# Antibody replacements against an ABM domain-containing protein

The target, a bacterial ABM domain-containing protein: MDIPAGAIVREWSALVETARVDEYLTFMRDTTYDRYVAIDGNLGTHIHSRDLGDGRTEVRVLSHWRDEAAIRAFAGYDIQRPISYPDDDEFLLEHPQPVRHWTLR

The starting antibody Fv, heavy and light variable domains: VH: QVQLQQPGAELVKPGASVKLSCKASGYTFTRYSIHWVKQRPGRGLEWIGRIRARGGLTKYNEKFKSKATLTVDKPSSTAYMQLSSLTSEDSAVYYCARYIRRSDERRDYWGQGTTVTVSS VL: QAVVTQESALTTSPGETVTLTCRSSTGADSAFPYVNWVQEKPDHLFTGLIGGKLSRFPGVPARFSGSLIGNKAALTITGAQTEDEAIYFCALWDNYQWVFGGGTKLTVL

Predicted starting complex, target first:
């Protein structure tokens, strides 16, 4: 599926313990992913991880959106606030960074 | 057979402190957080905060930050909540709960609650 | 701090369908609010009913279902039974905290 230029890329990221990352990714695949892709205007969503080598792993969700209205249907009025789920509170080592948005060129 | 055991009652004087216990069994204590909830008649439930048994990391409802202190003792699989500077507003039932949901069938478990009565 | 509002009391009859609602004072904060429904029976017996994906926890009777109606979470009991007389709390996940409603006393007569 081609994602058109002008689409919005939404980046959410957080830190988890490396020892628990597989458990967290299983939760994300089984629950969090579905909430992204259920929104009309979500053009794709991908989950990434990067072992930082110090017992922490960075997890990142990149999602592609047709327009800001689709993101508001997912995230509400303040689209820069990270969306959290109760299970995130069990795994995240700190509050997530503010969400970043990009324009696909 | 997950269980969270709490003492049934505590009678305390105004201005004192009380330390409520919550002994966990039937699961790996360090894999879950313990949440604390206050119930007063007619007032519903209020979330006080939670503590991760792994590492002792706490998060509090701002309303309770100066009232409650959450700790854990990993060897005894016991969570504690200390309530300080007690007043009549602190008279309530206090629950501990292992509150975690995973898509793979996890559920919450609640203690039976400790009734704290603050009276002179 | 968000306020979660529930009906204070509802009355129904055995076999009837009843719907309890739960709303945050901050309005529609996301497309799918993360909500849990909990039943309290006498002697502080709390039983979880509905979890965050609006699914029943294991062992919960099929007559209980969770849904979203507009900007509200809803618990529907289809064909209420006399043993469903209880207090029902919702908890919404809001700004990294659980926020409980005041509870709905359901009477079944």
């Amino acid at each position: 599926m081609d994602i058109p230029a002008g689409a919005i890329v939404r980046e959410w990221s957080a830190l988890v313990e490396t020892a628990r990352v597989d458990e967290y990714l299983t939760f994300m695949r089984d629950t969090t992913y579905d909430r992204y892709v259920a929104i009309d205007g979500n053009l794709g969503t991908h989950i990434h991880s990067r072992d930082l080598g110090d017992g922490r792993t960075e997890v990142r969700v990149l999602s592609h959106w047709r327009d800001e209205a689709a993101i508001r249907a997912f995230a509400g009025y303040d689209i820069q606030r990270p969306i959290s789920y109760p299970d995130d509170d069990e795994f995240l080592l700190e509050h997530p960074q503010p969400v970043r948005h990009w324009t696909l060129r | 057979q997950v269980q969270l055991q709490q003492p049934g009652a505590e009678l305390v004087k105004p201005g004192a402190s009380v330390k409520l216990s919550c002994k966990a069994s039937g699961y790996t204590f360090t894999r879950y957080s313990i949440h604390w909830v206050k119930q007063r008649p007619g007032r519903g439930l209020e979330w006080i905060g939670r503590i991760r048994a792994r590492g002792g990391l706490t998060k509090y409802n701002e309303k309770f930050k100066s009232k409650a202190t959450l700790t854990v003792d990993k060897p005894s699989s016991t969570a504690y909540m200390q309530l300080s500077s007690l007043t009549s507003e602190d008279s309530a039932v206090y629950y501990c709960a292992r509150y975690i949901r995973r898509s793979d069938e996890r559920r919450d478990y609640w203690g039976q609650g400790t009734t704290v009565t603050v009276s002179s | 701090q968000a306020v979660v509002t529930q009906e204070s009391a509802l009355t129904t009859s055995p076999g009837e369908t009843v719907t309890l609602t739960c709303r945050s004072s901050t309005g529609a904060d996301s497309a799918f609010p993360y909500v849990n429904w909990v039943q309290e029976k006498p002697d502080h017996l709390f039983t979880g009913l509905i979890g965050g994906k609006l699914s029943r926890f294991p062992g919960v009777p099929a007559r209980f279902s969770g849904s979203l109606i507009g900007n509200k979470a809803a618990l529907t009991i289809t064909g209420a039974q006399t043993e469903d007389e209880a207090i029902y709390f919702c908890a919404l996940w809001d700004n990294y905290q659980w926020v409980f409603g005041g509870g709905t006393k359901l009477t079944v007569l």

The site spanned helical and loop regions of the target, with one strand residue, Glu17. The heavy chain faced acidic ground, including target Glu17, Glu23, Asp89 and Glu90. The light chain covered target Pro82, Ser84, Tyr85 and Pro86, and reached target Asp30 to Arg35. Residues are numbered sequentially along each chain.

Every structure and binding effect described here is a model's estimate, presumably reasonable but never measured.

## 1. Heavy 52

Heavy Arg52→Tyr, in CDR-H2, came out behind the starting design in the prediction. Arginine had hydrogen-bonded to the backbone of target Asp89 and Leu92 and rested against Glu90. The variant could not be placed reliably, but a rigid, neutral ring probably suited this acidic spot less than a flexible cation did.

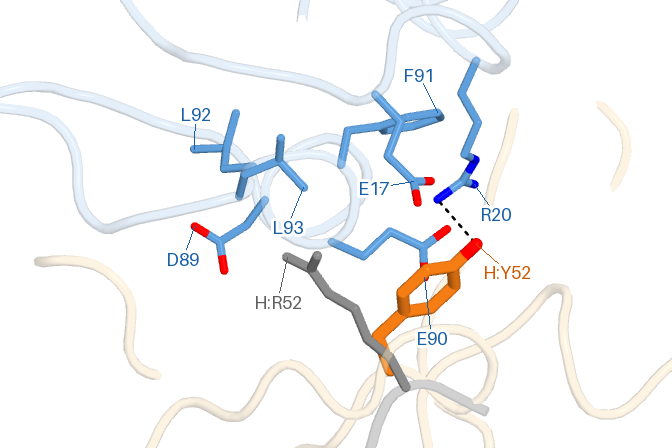
Heavy Arg52→Tyr near target Asp89, Glu90 and Leu92, with the old side chain gray, the new one orange and target residues blue. The close-ups each come from a single predicted structure, whose polar contacts are dashed; a bond that most other predictions lack is treated as absent in the text.

## 2. Heavy 35 and 57, light 34

With heavy His35→Arg, heavy Leu57→Phe and light Tyr34→Arg, computed binding went down. The heavy residues had only grazed the target, whereas light Tyr34, in CDR-L1, had lain against target Tyr85 and Pro86. No dependable pose emerged. Repulsion between the new light-chain arginine and target Arg35 was one possible cause.

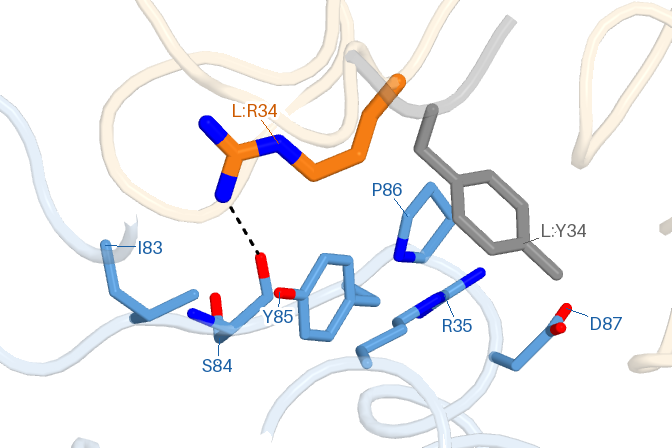
Light Tyr34→Arg near target Arg35, Tyr85 and Pro86.

## 3. Heavy 101, light 34 and 93

Heavy Arg101→Asn, light Tyr34→Phe and light Trp93→Tyr left computed binding about level. Heavy 101 remained marginal, and light Phe34 kept target Pro86 but lost Tyr85. In CDR-L3, Tyr93 gave up tryptophan's hydrogen bonds to target Ser84, yet still covered Tyr85 and Pro86 and hydrogen-bonded to Asp89. A smaller aromatic seemed acceptable there. The starting design remained the current lead.

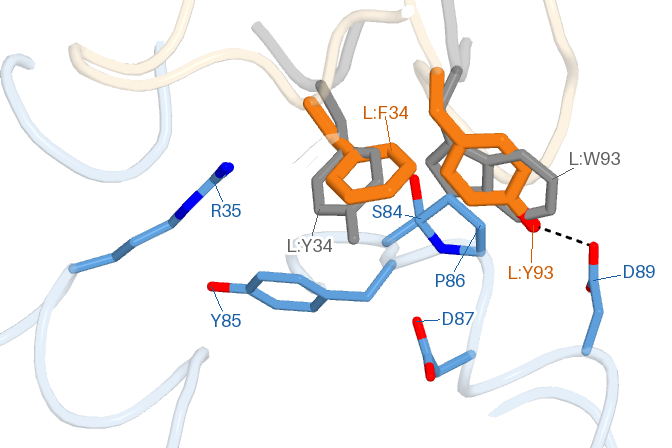
Light Trp93→Tyr and Tyr34→Phe beside target Ser84, Tyr85, Pro86 and Asp89.

## 4. Heavy 100

Heavy Ile100→Met, in CDR-H3, made no real difference to the prediction. Isoleucine had no lasting contact and methionine merely brushed target Asp87, suggesting a peripheral position.

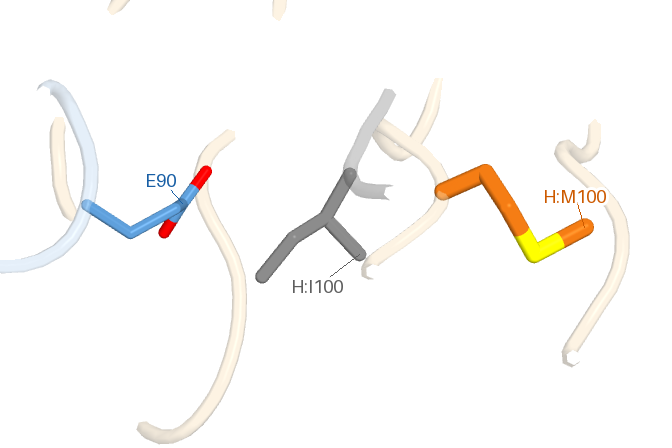
Heavy Ile100→Met with target Glu90.

## 5. Heavy 32, light 29 and 93

Computed binding fell sharply with heavy Tyr32→Glu, light Asp29→Tyr and light Trp93→Glu. The first two positions had hardly met the target, but Trp93 had covered target Tyr85, Pro86 and Asp89. The pose became uncertain. Plausibly, the lost ring and new acids near target Asp89 and Glu90 contributed.

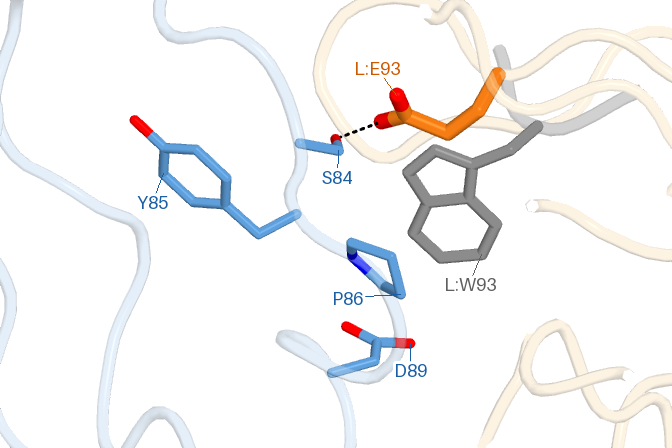
Light Trp93→Glu near target Ser84, Tyr85, Pro86 and Asp89.

## 6. Heavy 33, 52 and 101

Heavy Ser33→Lys, Arg52→Tyr and Arg101→Asp together came out far behind in the prediction. Ser33, in CDR-H1, had hydrogen-bonded to target Glu90, and Arg101 had skirted target Asp87. No trustworthy pose was found. Since Tyr52 alone had cost less, crowding by lysine or repulsion from aspartate may have added to the loss.

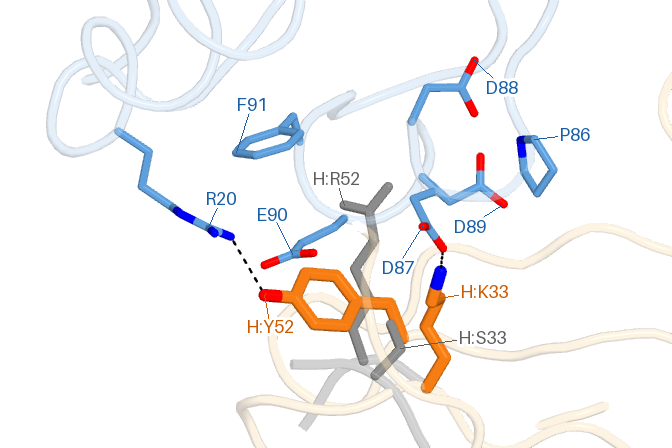
Heavy Arg52→Tyr and Ser33→Lys near target Asp87, Asp89 and Glu90.

## 7. Heavy 99

After heavy Tyr99→Ala, in CDR-H3, computed binding held steady. The tyrosine had only grazed target Glu90, and alanine made no stable contact. A few interactions elsewhere lapsed without evident cost.

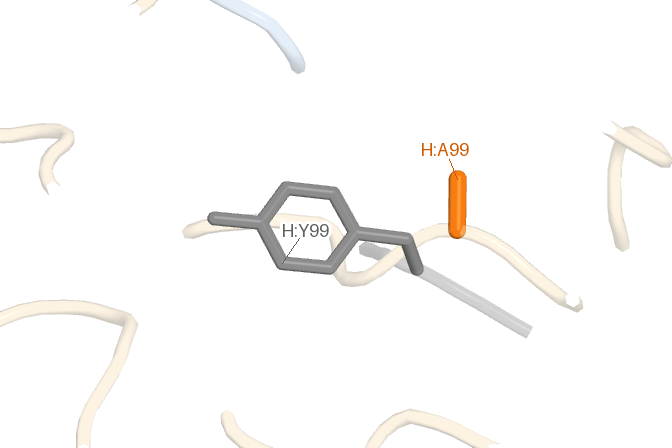
Heavy Tyr99→Ala, with no target residue near enough to draw.

## 8. Heavy 50

Heavy Arg50→His, in CDR-H2, lowered computed binding. Arginine had formed a salt bridge with target Asp89, which the shorter, mostly neutral histidine was unlikely to reproduce. With the new pose unresolved, that explanation stayed tentative.

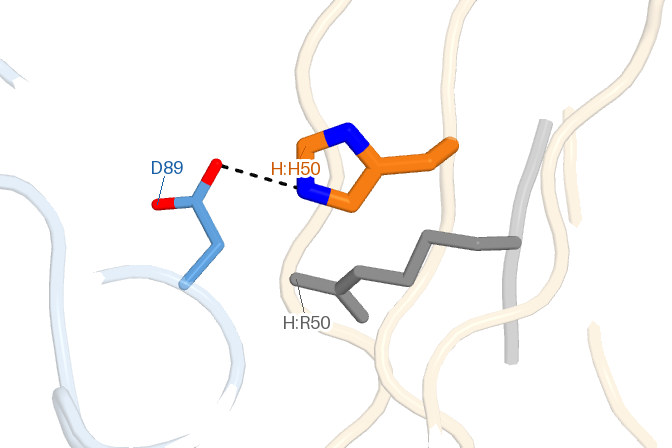
Heavy Arg50→His beside target Asp89.

## 9. Heavy 102, light 53 and 98

Heavy Arg102→Ile, light Lys53→Gly and light Trp98→Tyr drew level with the current lead in the prediction. Glycine surrendered the CDR-L2 lysine's contacts with target Asp30, Thr31 and Asp34, including a salt bridge. Heavy Ile102, in place of a loosely engaged arginine, settled against target Thr31 and made a backbone hydrogen bond to Asp87. Light Tyr98 kept target Pro86. Gains and losses may have cancelled.

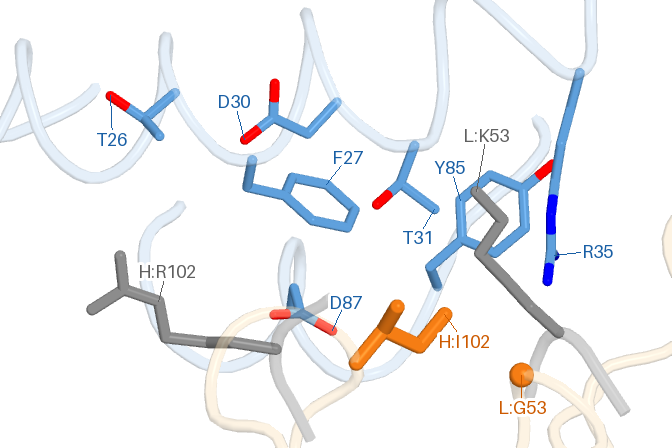
Heavy Arg102→Ile and light Lys53→Gly near target Asp30, Thr31 and Asp87.

## 10. Light 96

With light Tyr96→Phe, in CDR-L3, computed binding went up, and the variant became the current lead. Removing the hydroxyl cost a hydrogen bond to the backbone of target Pro82. The ring, however, stayed against Pro82, Ser84 and His95 and also reached Pro96. This proline-lined patch apparently valued nonpolar contact above that bond.

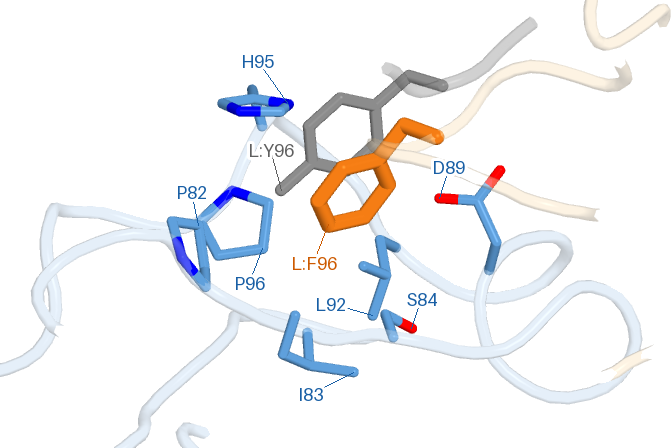
Light Tyr96→Phe among target Pro82, Ser84, His95 and Pro96.

## 11. Heavy 99

Heavy Tyr99→Val left the prediction essentially unchanged. In the current lead, tyrosine had lain against target Pro86 and Glu90 and hydrogen-bonded to Asp87; valine retained none of this. The contacts did not explain why the loss was tolerated.

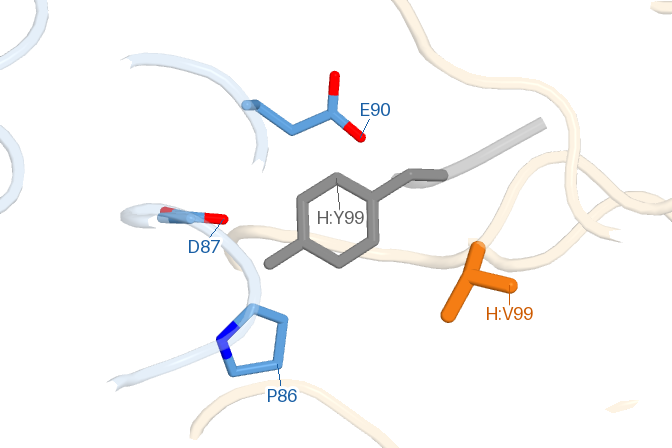
Heavy Tyr99→Val near target Pro86, Asp87 and Glu90.

## 12. Heavy 59, light 34 and 93

The combination of heavy Lys59→Tyr, light Tyr34→Phe and light Trp93→Leu fell behind in the prediction. Heavy 59, by then only weakly engaged, gained contact with target Asp89 and His95. Light Phe34 reached target Arg35 but lost a hydrogen bond to Asp87, while Leu93 lost both target Asp89 and the bond to the Ser84 backbone. Heavy Ser33 also let go of target Glu90. Phe34 had been tolerated in step 3, which cast suspicion on the other replacements.

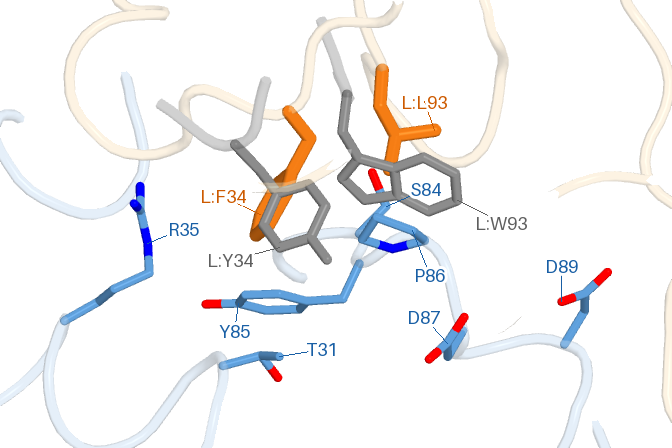
Light Tyr34→Phe and Trp93→Leu near target Arg35, Ser84, Tyr85 and Pro86.

## 13. Heavy 50 and 102, light 95

Computed binding scarcely moved with heavy Arg50→Thr, heavy Arg102→Ile and light Asn95→Met. The pose shifted, and threonine forfeited the salt bridge to target Asp89. Two formerly marginal positions became engaged: heavy Ile102 with target Pro86 and Asp87, and light Met95 with target Arg35, Ala75, Ile83 and Ser84. The salt bridge thus appeared dispensable when other contacts could compensate.

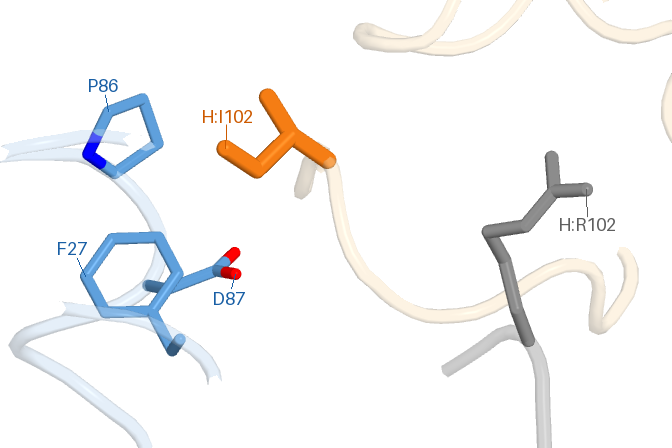
Heavy Arg102→Ile near target Phe27, Pro86 and Asp87, with the old binder overlaid on the new pose.

## 14. Heavy 50 and 54, light 34

Heavy Arg50→Phe, heavy Arg54→Thr and light Tyr34→Ile sent computed binding steeply down. The CDR-H2 salt bridges to target Asp89 and Glu17 both disappeared, although Phe50 still touched Asp89. Light Ile34 kept target Tyr85 and Pro86 and reached Arg35, but could not hydrogen-bond to Asp87. Stripping positive charge from a loop facing acids was the likeliest cause, though it was not isolated.

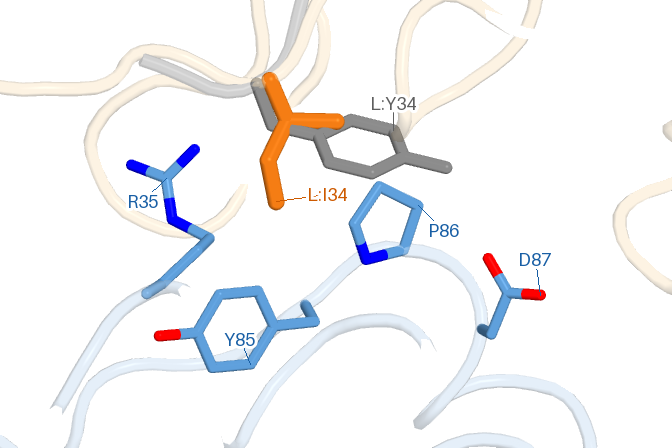
Light Tyr34→Ile beside target Arg35, Tyr85, Pro86 and Asp87.

## 15. Heavy 52

Heavy Arg52→Lys came out ahead in the prediction and was carried forward with light Phe96. Lysine preserved the hydrogen bonds to the backbone of target Asp89 and Leu92, stayed against Glu90, and added a salt bridge to Asp89. Its compact charged tip presumably fitted these oxygens better than arginine's broad guanidinium or tyrosine's neutral ring.

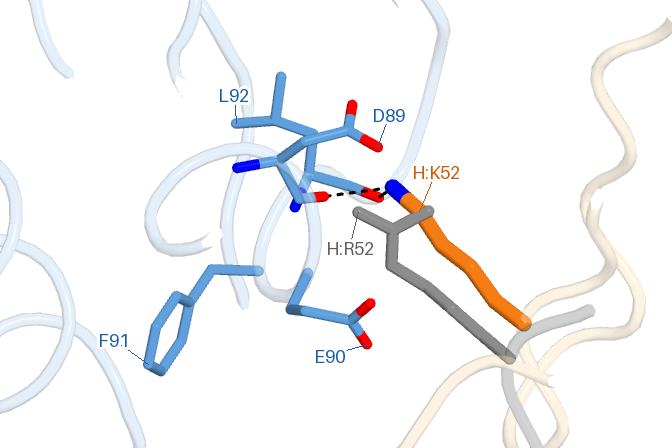
Heavy Arg52→Lys beside target Asp89, Glu90 and Leu92.

## 16. Heavy 103, 106 and 108

Computed binding dropped with heavy Ser103→Tyr, Arg106→Leu and Asp108→Ile, all in CDR-H3. None of the original residues had held the target, and of the new ones only Leu106 did, at target Pro86. The pose shifted, and heavy Arg54 lost its salt bridge to target Glu17. The effect may have been indirect, through loop shape.

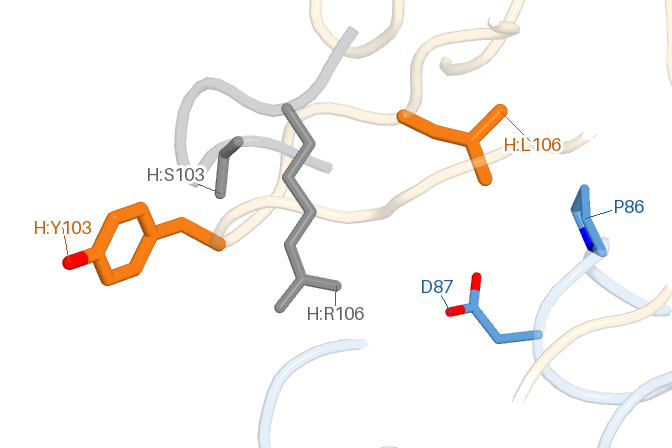
Heavy Arg106→Leu and Ser103→Tyr near target Pro86 and Asp87, with the old binder superposed on the new pose.

## 17. Heavy 106

Alone, heavy Arg106→Leu was neutral in the prediction. Neither residue engaged the target consistently. The preceding loss therefore probably required Tyr103, Ile108 or both.

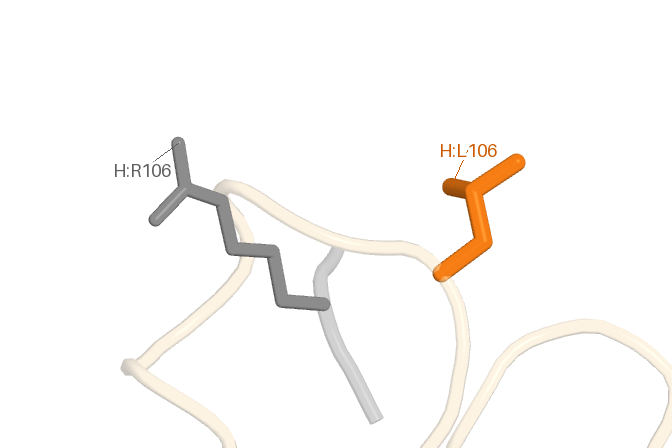
Heavy Arg106→Leu, with no target residue within drawing range.

## 18. Heavy 53, light 34 and 97

Heavy Ala53→Pro, light Tyr34→Asp and light Gln97→Ala raised computed binding, and all were kept. Light Asp34 exchanged contact with target Tyr85 for a salt bridge to Arg35, while staying against Pro86. No other residue tried there had offered a complementary charge. Heavy 53 and light 97 made no steady contact before or after, but could have shaped their loops, and heavy Tyr99 re-engaged target Pro86 and Asp87. Credit belonged to the set.

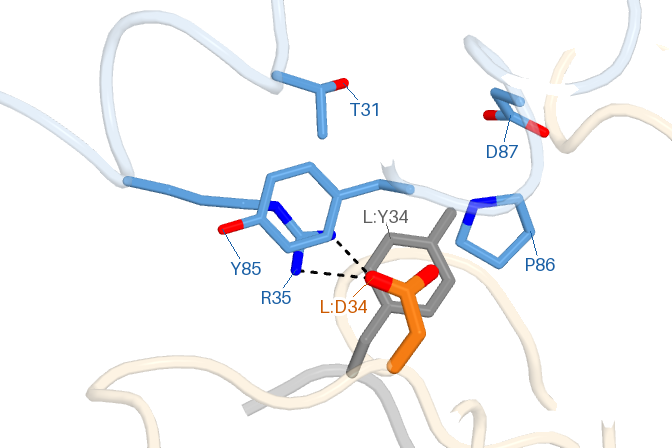
Light Tyr34→Asp near target Arg35, Tyr85 and Pro86.

## The final design

The best design carried heavy Lys52 and Pro53 with light Asp34, Phe96 and Ala97. It came out far ahead of the start in the prediction, with moderate confidence in the modelled interface.

Its sequences: VH: QVQLQQPGAELVKPGASVKLSCKASGYTFTRYSIHWVKQRPGRGLEWIGRIKPRGGLTKYNEKFKSKATLTVDKPSSTAYMQLSSLTSEDSAVYYCARYIRRSDERRDYWGQGTTVTVSS VL: QAVVTQESALTTSPGETVTLTCRSSTGADSAFPDVNWVQEKPDHLFTGLIGGKLSRFPGVPARFSGSLIGNKAALTITGAQTEDEAIYFCALWDNFAWVFGGGTKLTVL

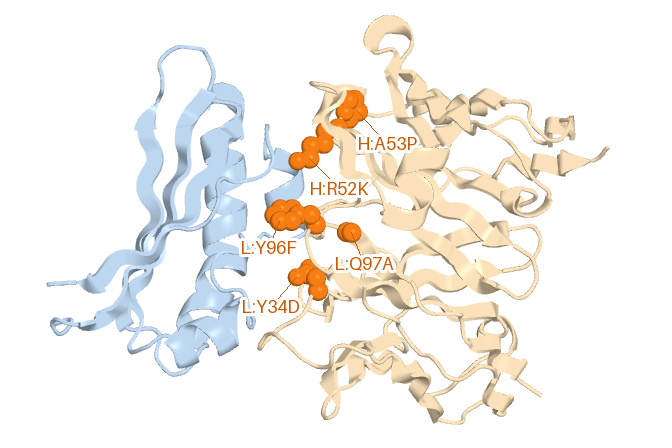
The final complex, with the target pale blue, the binder pale orange and side chains that differ from the start as orange spheres.

## What the target wants from a binder

The predictions favored positive charge in CDR-H2: lysine at heavy 52 for target Asp89 and its neighboring backbone, supported by arginines at heavy 50 and 54 for target Asp89 and Glu17. Serine at heavy 33 supplied hydrogen bonds to target Glu90.

On the light chain, they favored aromatic cover for the target's prolines: phenylalanine at 96 against Pro82 and Pro96, and tryptophan, or perhaps tyrosine, at 93 over Tyr85 and Pro86. Aspartate at light 34 complemented target Arg35, although it was tested only with other replacements. Heavy 99, 100 and 106 tolerated the changes tried.

The clearest things to avoid were tyrosine at heavy 52 and histidine at heavy 50. On weaker evidence from combined replacements, the predictions also disfavored a nonaromatic light 93, arginine at light 34, lysine at heavy 33, new acids facing the target's acidic stretch, and removing the charges at heavy 50 and 54 together.